# Mutating an antibody Fv against bleomycin resistance protein

The starting design is an antibody Fv that lies across several strands and an adjoining loop of a bleomycin resistance protein from the Terrabacteria group, mostly by way of its light chain. All structures and binding outcomes here are computed predictions, not measurements.

Target: MAGIDFTSIAPIIPVRDLDVALARYRQLGFDARAYQGPNRYGFVDRGRASIHLAEWAEHDPLSTSSSVYLYVTDADALYAEWQMVQARENLGGHLHSPHDTPYGLREFAYVDPDGTLHRVGSPLARR

Starting design: VH: EVKLVESGGGLVKPGGSLKLSCAASGFTVNDYTMSWVRQTPEKRLEWVATIEKDGSEKYSLDSVKGRFTFFRDNARNTLYLQMSSLRSEDTAMYFCSRGKGFVPFHYWGQGTLVTVSS VL: DVLMTQTPLSLPVGLGDQASISCRSSQSVLDDDFIYKFEWYLQKPGQSPKLLIYKGFMRASGVPDRFSGSGSGTDFTLKISRVEAEDLGVYYCFQNFDLPYTFGGGTKLEIK

Computed backbone of the complex, before any changes:
Amino acid sequence: MAGIDFTSIAPIIPVRDLDVALARYRQLGFDARAYQGPNRYGFVDRGRASIHLAEWAEHDPLSTSSSVYLYVTDADALYAEWQMVQARENLGGHLHSPHDTPYGLREFAYVDPDGTLHRVGSPLARR
Amino acid sequence: EVKLVESGGGLVKPGGSLKLSCAASGFTVNDYTMSWVRQTPEKRLEWVATIEKDGSEKYSLDSVKGRFTFFRDNARNTLYLQMSSLRSEDTAMYFCSRGKGFVPFHYWGQGTLVTVSS
Amino acid sequence: DVLMTQTPLSLPVGLGDQASISCRSSQSVLDDDFIYKFEWYLQKPGQSPKLLIYKGFMRASGVPDRFSGSGSGTDFTLKISRVEAEDLGVYYCFQNFDLPYTFGGGTKLEIK
Repeated sequence: MAGIDFTSIAPIIPVRDLDVALARYRQLGFDARAYQGPNRYGFVDRGRASIHLAEWAEHDPLSTSSSVYLYVTDADALYAEWQMVQARENLGGHLHSPHDTPYGLREFAYVDPDGTLHRVGSPLARR
Repeated sequence: EVKLVESGGGLVKPGGSLKLSCAASGFTVNDYTMSWVRQTPEKRLEWVATIEKDGSEKYSLDSVKGRFTFFRDNARNTLYLQMSSLRSEDTAMYFCSRGKGFVPFHYWGQGTLVTVSS
Repeated sequence: DVLMTQTPLSLPVGLGDQASISCRSSQSVLDDDFIYKFEWYLQKPGQSPKLLIYKGFMRASGVPDRFSGSGSGTDFTLKISRVEAEDLGVYYCFQNFDLPYTFGGGTKLEIK
């Protein structure tokens, strides 16, 4: 069989209100835009990270375990950026401060109002 | 419409026995985590027992172990709490609840009163 | 056992006031997946308890946005930005992180 290269992946995340979710991702520094077709669907990009949003009005954050892991160059710097956004814009959701992990990453987390966990990690600095 | 109806409460003497029922409609009890929670006369809430969906695991408050048995009857779509060796501190309003996702008490019944008194 | 300590025990407020209720757990209730196994329940007079807040900060379906949950570590707060008459009752915090599952002692919200 000829080798088929996988070129990228974009997780598709449920959101209850697409316009609200797109605005939130824009505040978090993503390029966020609605699909121009009949489906309520969104595209969210920052650097090489791509996320898609599917609107589902009956989505229940109580039951969701939706999550993504975002590898970034500097988790502390991104945390500081998002902390300022949360203070200024009242984003909703919950932002957890960075910590060192046993698996070699400096990591923080953001859980949005739709219940999606965004774990964010960068290589742990040697100390 | 999700509905939980508790019954079987009443006045009983210490050492006595009572069987509580929780009749469910609008959903299948075997598909959900189900729990008993009680409220004392002092209005304190106390978790009593939980049975996981599919009935594979059960948990209960240590003070009721050996005295209370809880189970579901899937054919009747009903949760039961069999209480024995009742004590005055078991006096409470007993609620049945249905869990959903990570929440054990998403929906509550109206309760049935158990009074343990001489 | 995880002890859940609520303060105050009674909170008289005027209609339209902000209200704030605290709950402290004797240990962390945050799991490995960043889920707070922590809820707030409201029991209105003559009613069964109802879920208000789950996962520490998420409003349950139908709960007005004047209710907000917050917290970190072992300290949790429920705020009501503008109290209405329908908000009266007893508020309970609850954890299901570790057995036995435990409630706080309750905070009665009442009009002064």

Numbering is sequential along each chain. On the strands, light-chain Leu30, Phe34 and Tyr36 of CDR-L1 gather around target His96, while light-chain Phe57 of CDR-L2 covers target Gly93, His94 and Val111. At the loop, light-chain Tyr54 and heavy-chain Lys100, Val103 and His106 surround target Leu62. Heavy-chain Lys100 also forms a salt bridge with target Asp60.

## Round 1: light-chain p.Tyr36Phe and p.Tyr54His

With p.Tyr36Phe and p.Tyr54His together, predicted binding drops. Light-chain Tyr36 normally rests against target His94 and His96, and the framework's Tyr54 against target Pro61 and Leu62, with a hydrogen bond to the leucine's backbone. The mutant cannot be placed reliably, so its contacts offer no explanation. The starting design remains the incumbent, the best so far.

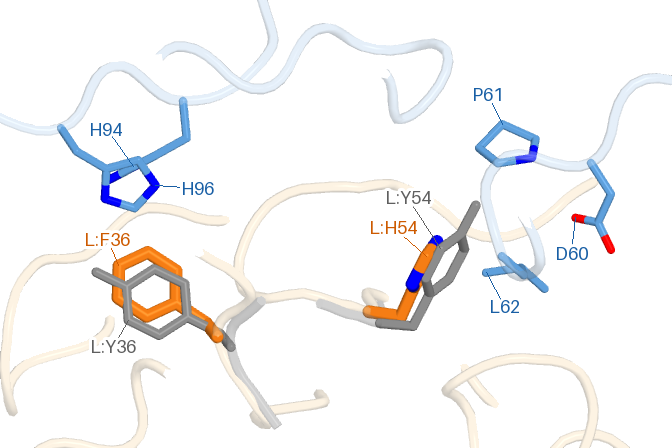
Light-chain p.Tyr54His and p.Tyr36Phe, with old side chains gray, new ones orange, and target Asp60, Pro61, Leu62, His94 and His96 blue. Here and below, any dashes link polar atoms that lie close in one sampled model; a bond that most other predictions lack is treated as absent in the text.

## Round 2: heavy-chain p.Phe102Trp and light-chain p.Tyr54Gly

Against the incumbent, p.Phe102Trp with p.Tyr54Gly is predicted to be better, and both carry forward. Heavy-chain Phe102 in CDR-H3 only grazes the target loop, whereas the larger indole lies against target Ser63, Thr64 and Ser65. Light-chain Gly54 gives up nearly all of the tyrosine's contact.

The neighbours adjust too. Heavy-chain Lys100 and His106 leave target Leu62, light-chain Lys55 meets it, and light-chain Asp32 and Asp33 engage target Arg119. Removing the tyrosine may let the Fv settle differently, but neither mutation can be credited alone.

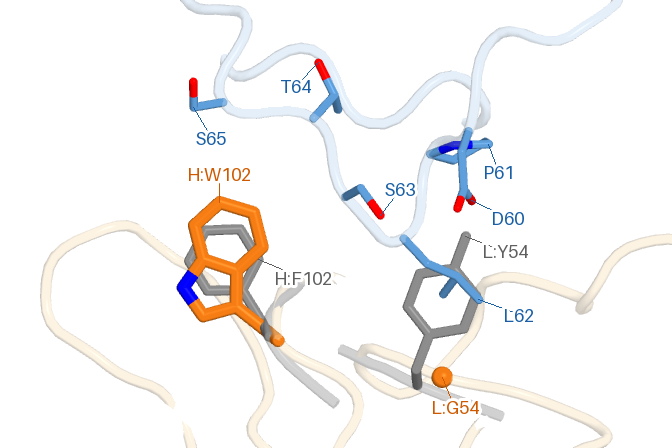
Heavy-chain p.Phe102Trp and light-chain p.Tyr54Gly beside target Asp60 through Ser65.

## Round 3: light-chain p.Tyr36Phe

Assessed alone, p.Tyr36Phe outperforms the incumbent in the prediction and is kept. The ring still meets target His94 and His96, so the contacts don't explain the gain; perhaps the hydroxyl was costly to bury. Suspicion for round 1 shifts toward light-chain His54, although the background has changed.

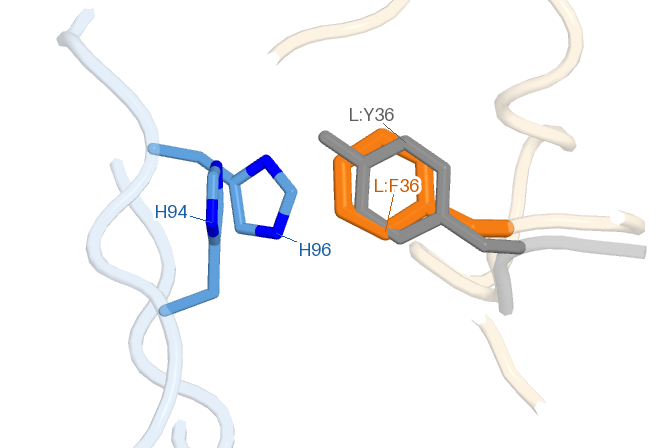
Light-chain p.Tyr36Phe with target His94 and His96.

## Round 4: light-chain p.Met58His

After p.Met58His, computed binding is about unchanged. Light-chain Met58 in CDR-L2 touches target Pro61, Leu62 and Gly115. Histidine exchanges Gly115 for target Pro113 and hydrogen-bonds to its backbone, a gain that may only repay the desolvation of a polar ring. Methionine stays.

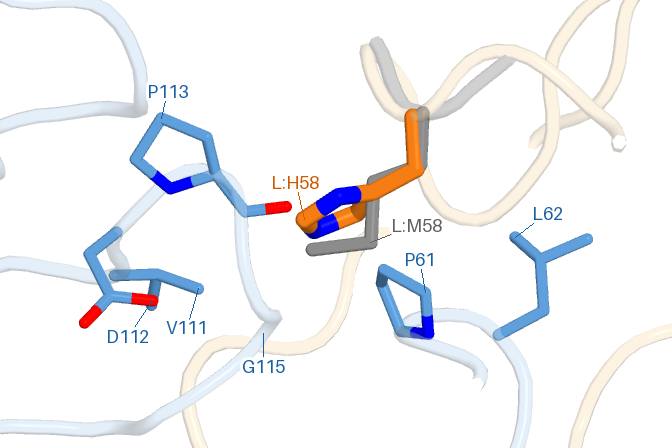
Light-chain p.Met58His with target Pro61, Leu62, Pro113 and Gly115.

## Round 5: light-chain p.Asp33Asn

Given p.Asp33Asn, predicted binding stays level. In this comparison light-chain Asp33 only skims target Leu117 and Arg119, as does asparagine, so the charge seems to matter little. Heavy-chain Trp102 gains a hydrogen bond to the backbone of target Thr64 without evident benefit, and the incumbent stands.

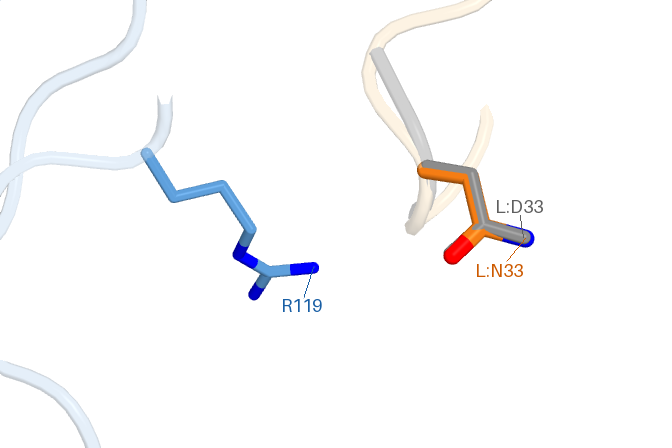
Light-chain p.Asp33Asn beside target Arg119.

## Round 6: light-chain p.Asp33Gly, p.Phe34Asp, p.Phe57Ile and p.Ala60Gly

Relative to the incumbent, the combination of p.Asp33Gly, p.Phe34Asp, p.Phe57Ile and p.Ala60Gly is predicted to be far worse, and is dropped. Light-chain Phe34 spreads over target His96, Ala109, Leu117 and Arg119. Aspartate keeps Leu117 and forms a salt bridge with Arg119, but loses the rest and brings a like charge near target Glu107.

Light-chain Ile57 loses target Val111, while light-chain positions 33 and 60 remain peripheral. Repulsion and lost aromatic surface are plausible causes, though no mutation is isolated.

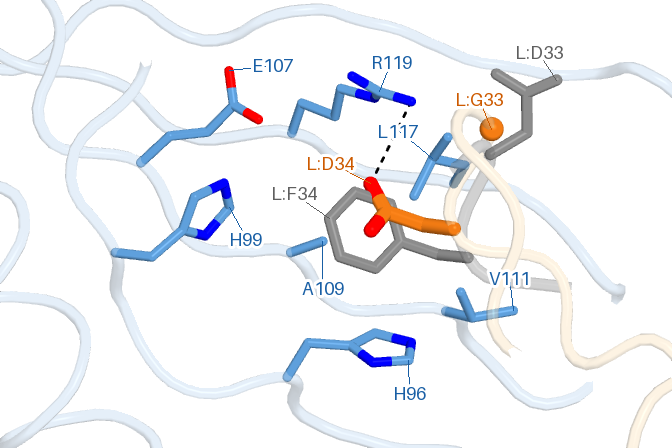
Light-chain p.Phe34Asp and p.Asp33Gly with target His96, Glu107, Ala109, Leu117 and Arg119.

## Round 7: light-chain p.Phe34Tyr

The Fv carrying p.Phe34Tyr is predicted to outperform the incumbent, and replaces it. Tyrosine preserves the ring's contacts with target His96, Ala109, Leu117 and Arg119 and adds a hydrogen bond to target Glu107. The gain probably comes from offering that carboxylate a donor without sacrificing any packing.

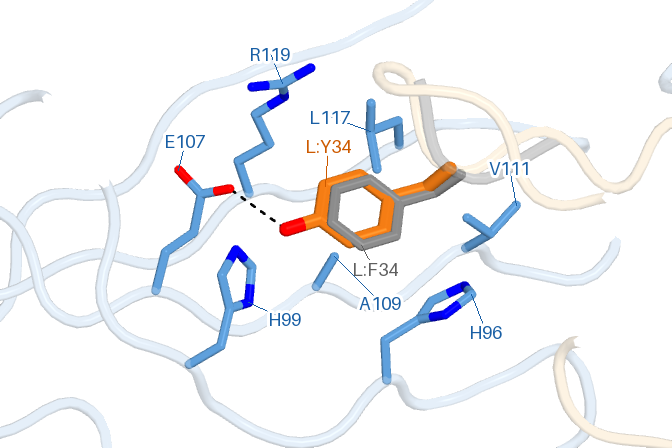
Light-chain p.Phe34Tyr among target His96, Glu107, Ala109, Leu117 and Arg119.

## Round 8: light-chain p.Met58His

Modelled binding after p.Met58His is essentially unchanged on this background too. Methionine now touches target Leu62, Pro113 and Gly115; histidine touches target Pro61 and Pro113, without its earlier hydrogen bond. The site appears to tolerate either, and methionine is retained.

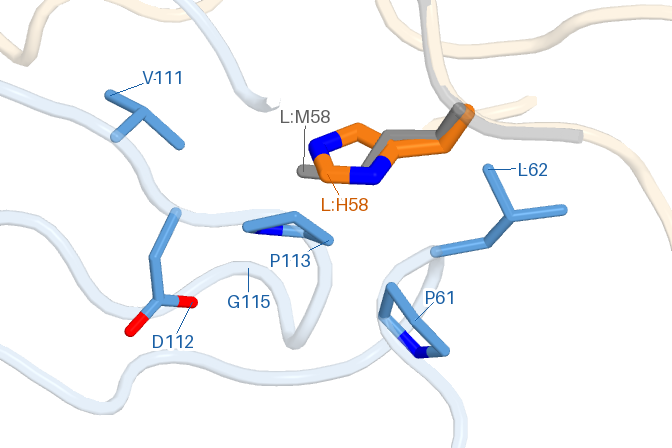
Light-chain p.Met58His near target Pro61, Leu62, Pro113 and Gly115.

## Round 9: light-chain p.Leu30Ser, p.Asp33Gly, p.Gly54Asn and p.Phe57Tyr

With p.Leu30Ser, p.Asp33Gly, p.Gly54Asn and p.Phe57Tyr, predicted binding falls steeply, and none is kept. Light-chain Ser30 lets go of target His96, light-chain Gly33 forfeits the incumbent's salt bridge to target Arg119, and light-chain Tyr57 holds target His94 but loses Gly93 and Val111.

Light-chain Asn54 reaches target Leu62, but light-chain Lys55 comes off it, and light-chain Phe36 leaves target His94 and His96. This looks like a general loosening over the strands, with no single mutation to blame.

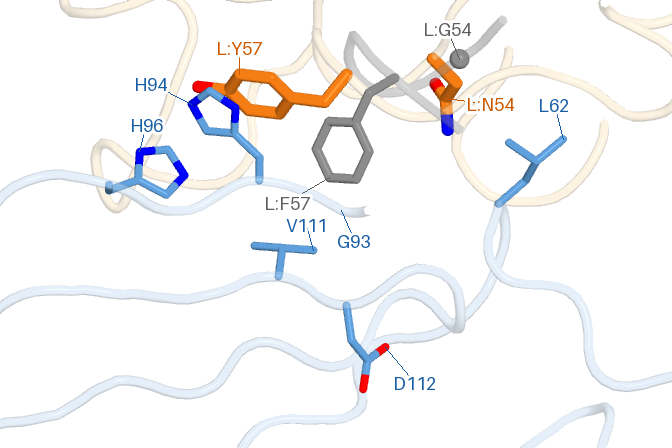
Light-chain p.Phe57Tyr and p.Gly54Asn with target Leu62, Gly93, His94 and Val111.

## Round 10: heavy-chain p.Val103Ile and light-chain p.Asp32Gln, p.Lys55Arg and p.Met58Leu

Set against the incumbent, p.Val103Ile, p.Asp32Gln, p.Lys55Arg and p.Met58Leu together give better predicted binding, and all carry forward. Light-chain Arg55 keeps lysine's hydrogen bond to the backbone of target Pro61 and also reaches that of target Gly115, a span that suits a guanidinium group. Light-chain Leu58 trades target Gly115 for Pro61.

Heavy-chain Ile103 still meets target Leu62, and light-chain Gln32 still bonds to target Arg119 through its own backbone. Heavy-chain Trp102 now leans on target Leu62 and hydrogen-bonds to the target backbone there and at Thr64. A better-held loop may explain the gain, but the credit belongs to the set.

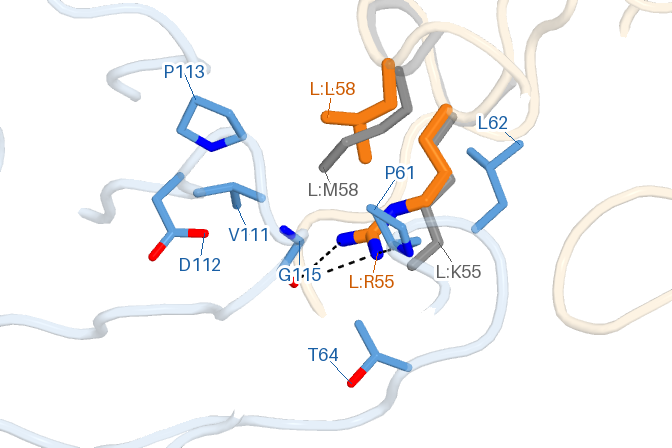
Light-chain p.Met58Leu and p.Lys55Arg with target Pro61, Leu62, Pro113 and Gly115.

## Round 11: light-chain p.Tyr34Thr

The p.Tyr34Thr variant underperforms the incumbent in the prediction. Threonine still touches target His96 and Leu117 and hydrogen-bonds to target Arg119, but loses the packing against target Ala109 and Arg119 and the bond to Glu107. A hydroxyl apparently needs the ring's reach and surface here, so tyrosine stays.

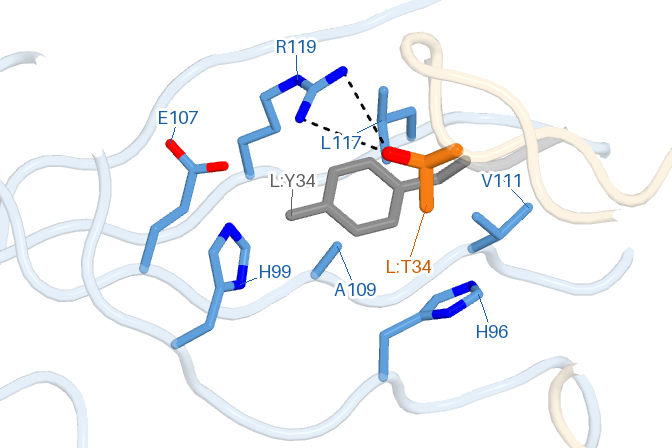
Light-chain p.Tyr34Thr with target His96, Glu107, Ala109, Leu117 and Arg119.

## Round 12: light-chain p.Leu30Ala

After p.Leu30Ala, computed binding is reduced. Alanine has no lasting contact with target His96, and light-chain Gln32 loses its backbone bond to target Arg119, although light-chain Tyr34 picks up target His99. Leucine, which is retained, may both cover His96 and help position CDR-L1.

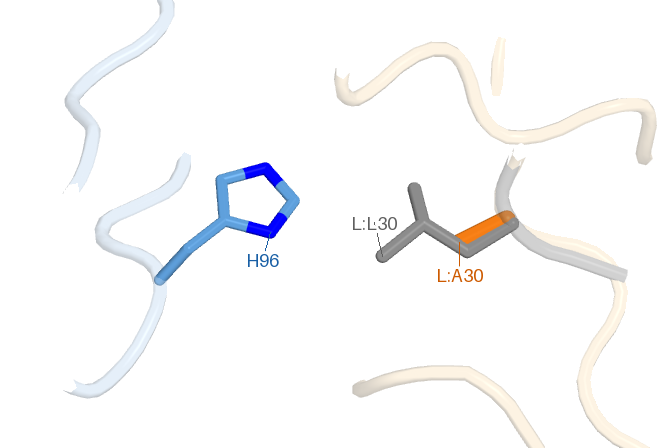
Light-chain p.Leu30Ala beside target His96.

## Round 13: light-chain p.Arg55Tyr

Given p.Arg55Tyr, predicted binding drops. Tyrosine touches target Leu62 and bonds to its backbone, but abandons arginine's bridge between target Pro61 and Gly115. Heavy-chain Trp102 also loses its hold on target Leu62 and Ser63. New contacts from heavy-chain Lys100 and light-chain Tyr34 seem not to compensate, and arginine stays.

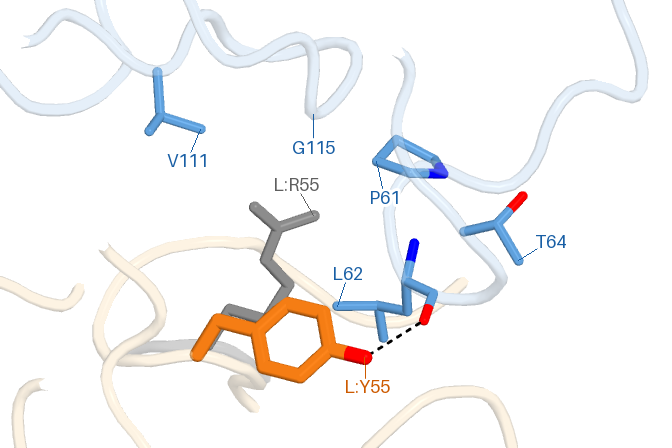
Light-chain p.Arg55Tyr with target Pro61, Leu62, Thr64 and Gly115.

## Round 14: heavy-chain p.Gly101Leu

Compared with the incumbent, p.Gly101Leu is predicted to be worse, and is discarded. Glycine hardly meets the target, while leucine presses against target Ser63 and Thr64. Despite this and other added contacts, heavy-chain Trp102 loses target Leu62 and Ser63, including its backbone pairing with Leu62. The extra bulk probably displaces a more useful neighbour.

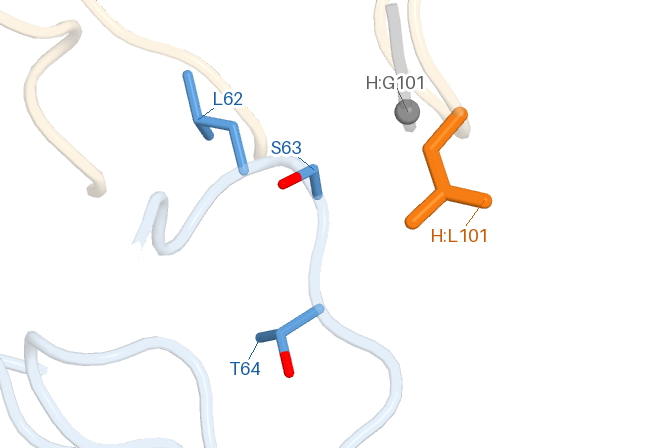
Heavy-chain p.Gly101Leu beside target Leu62, Ser63 and Thr64.

## The resulting design

The best design is that of round 10, with a confidently modelled interface and far better predicted binding than the start. It carries heavy-chain p.Phe102Trp and p.Val103Ile, and light-chain p.Asp32Gln, p.Phe34Tyr, p.Tyr36Phe, p.Tyr54Gly, p.Lys55Arg and p.Met58Leu.

Final design: VH: EVKLVESGGGLVKPGGSLKLSCAASGFTVNDYTMSWVRQTPEKRLEWVATIEKDGSEKYSLDSVKGRFTFFRDNARNTLYLQMSSLRSEDTAMYFCSRGKGWIPFHYWGQGTLVTVSS VL: DVLMTQTPLSLPVGLGDQASISCRSSQSVLDQDYIFKFEWYLQKPGQSPKLLIGRGFLRASGVPDRFSGSGSGTDFTLKISRVEAEDLGVYYCFQNFDLPYTFGGGTKLEIK

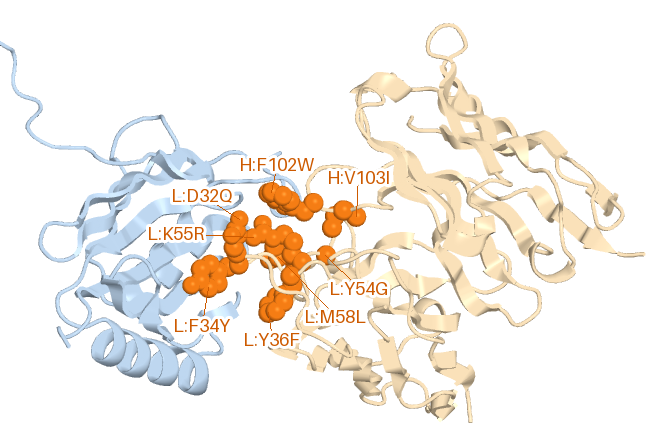
The whole final complex, with the target pale blue, the binder pale orange and side chains that differ from the start as orange spheres.

## What this target wants

On the strands, the predictions favor hydrophobic and aromatic cover around target His94 and His96. Single mutations support light-chain Leu30, Phe36 and Tyr34, whose hydroxyl reaches target Glu107. Light-chain Phe57 probably belongs with them, though it changes only alongside other mutations.

At the loop, they favor heavy-chain Trp102 and Ile103 against target Leu62, a small light-chain Gly54, and light-chain Arg55 bridging the target backbone at Pro61 and Gly115. All of these arrive in combinations, so their separate shares are uncertain. Heavy-chain Lys100 supplies the countercharge to target Asp60. Light-chain positions 33 and 58 are more forgiving, accepting asparagine and histidine respectively.

The predictions argue against shortening light-chain residues 30 or 34, putting tyrosine at light-chain 55, adding bulk at heavy-chain 101 and, less certainly, placing an acid near target Glu107. A new contact seems worth having when it leaves the neighbouring anchors seated.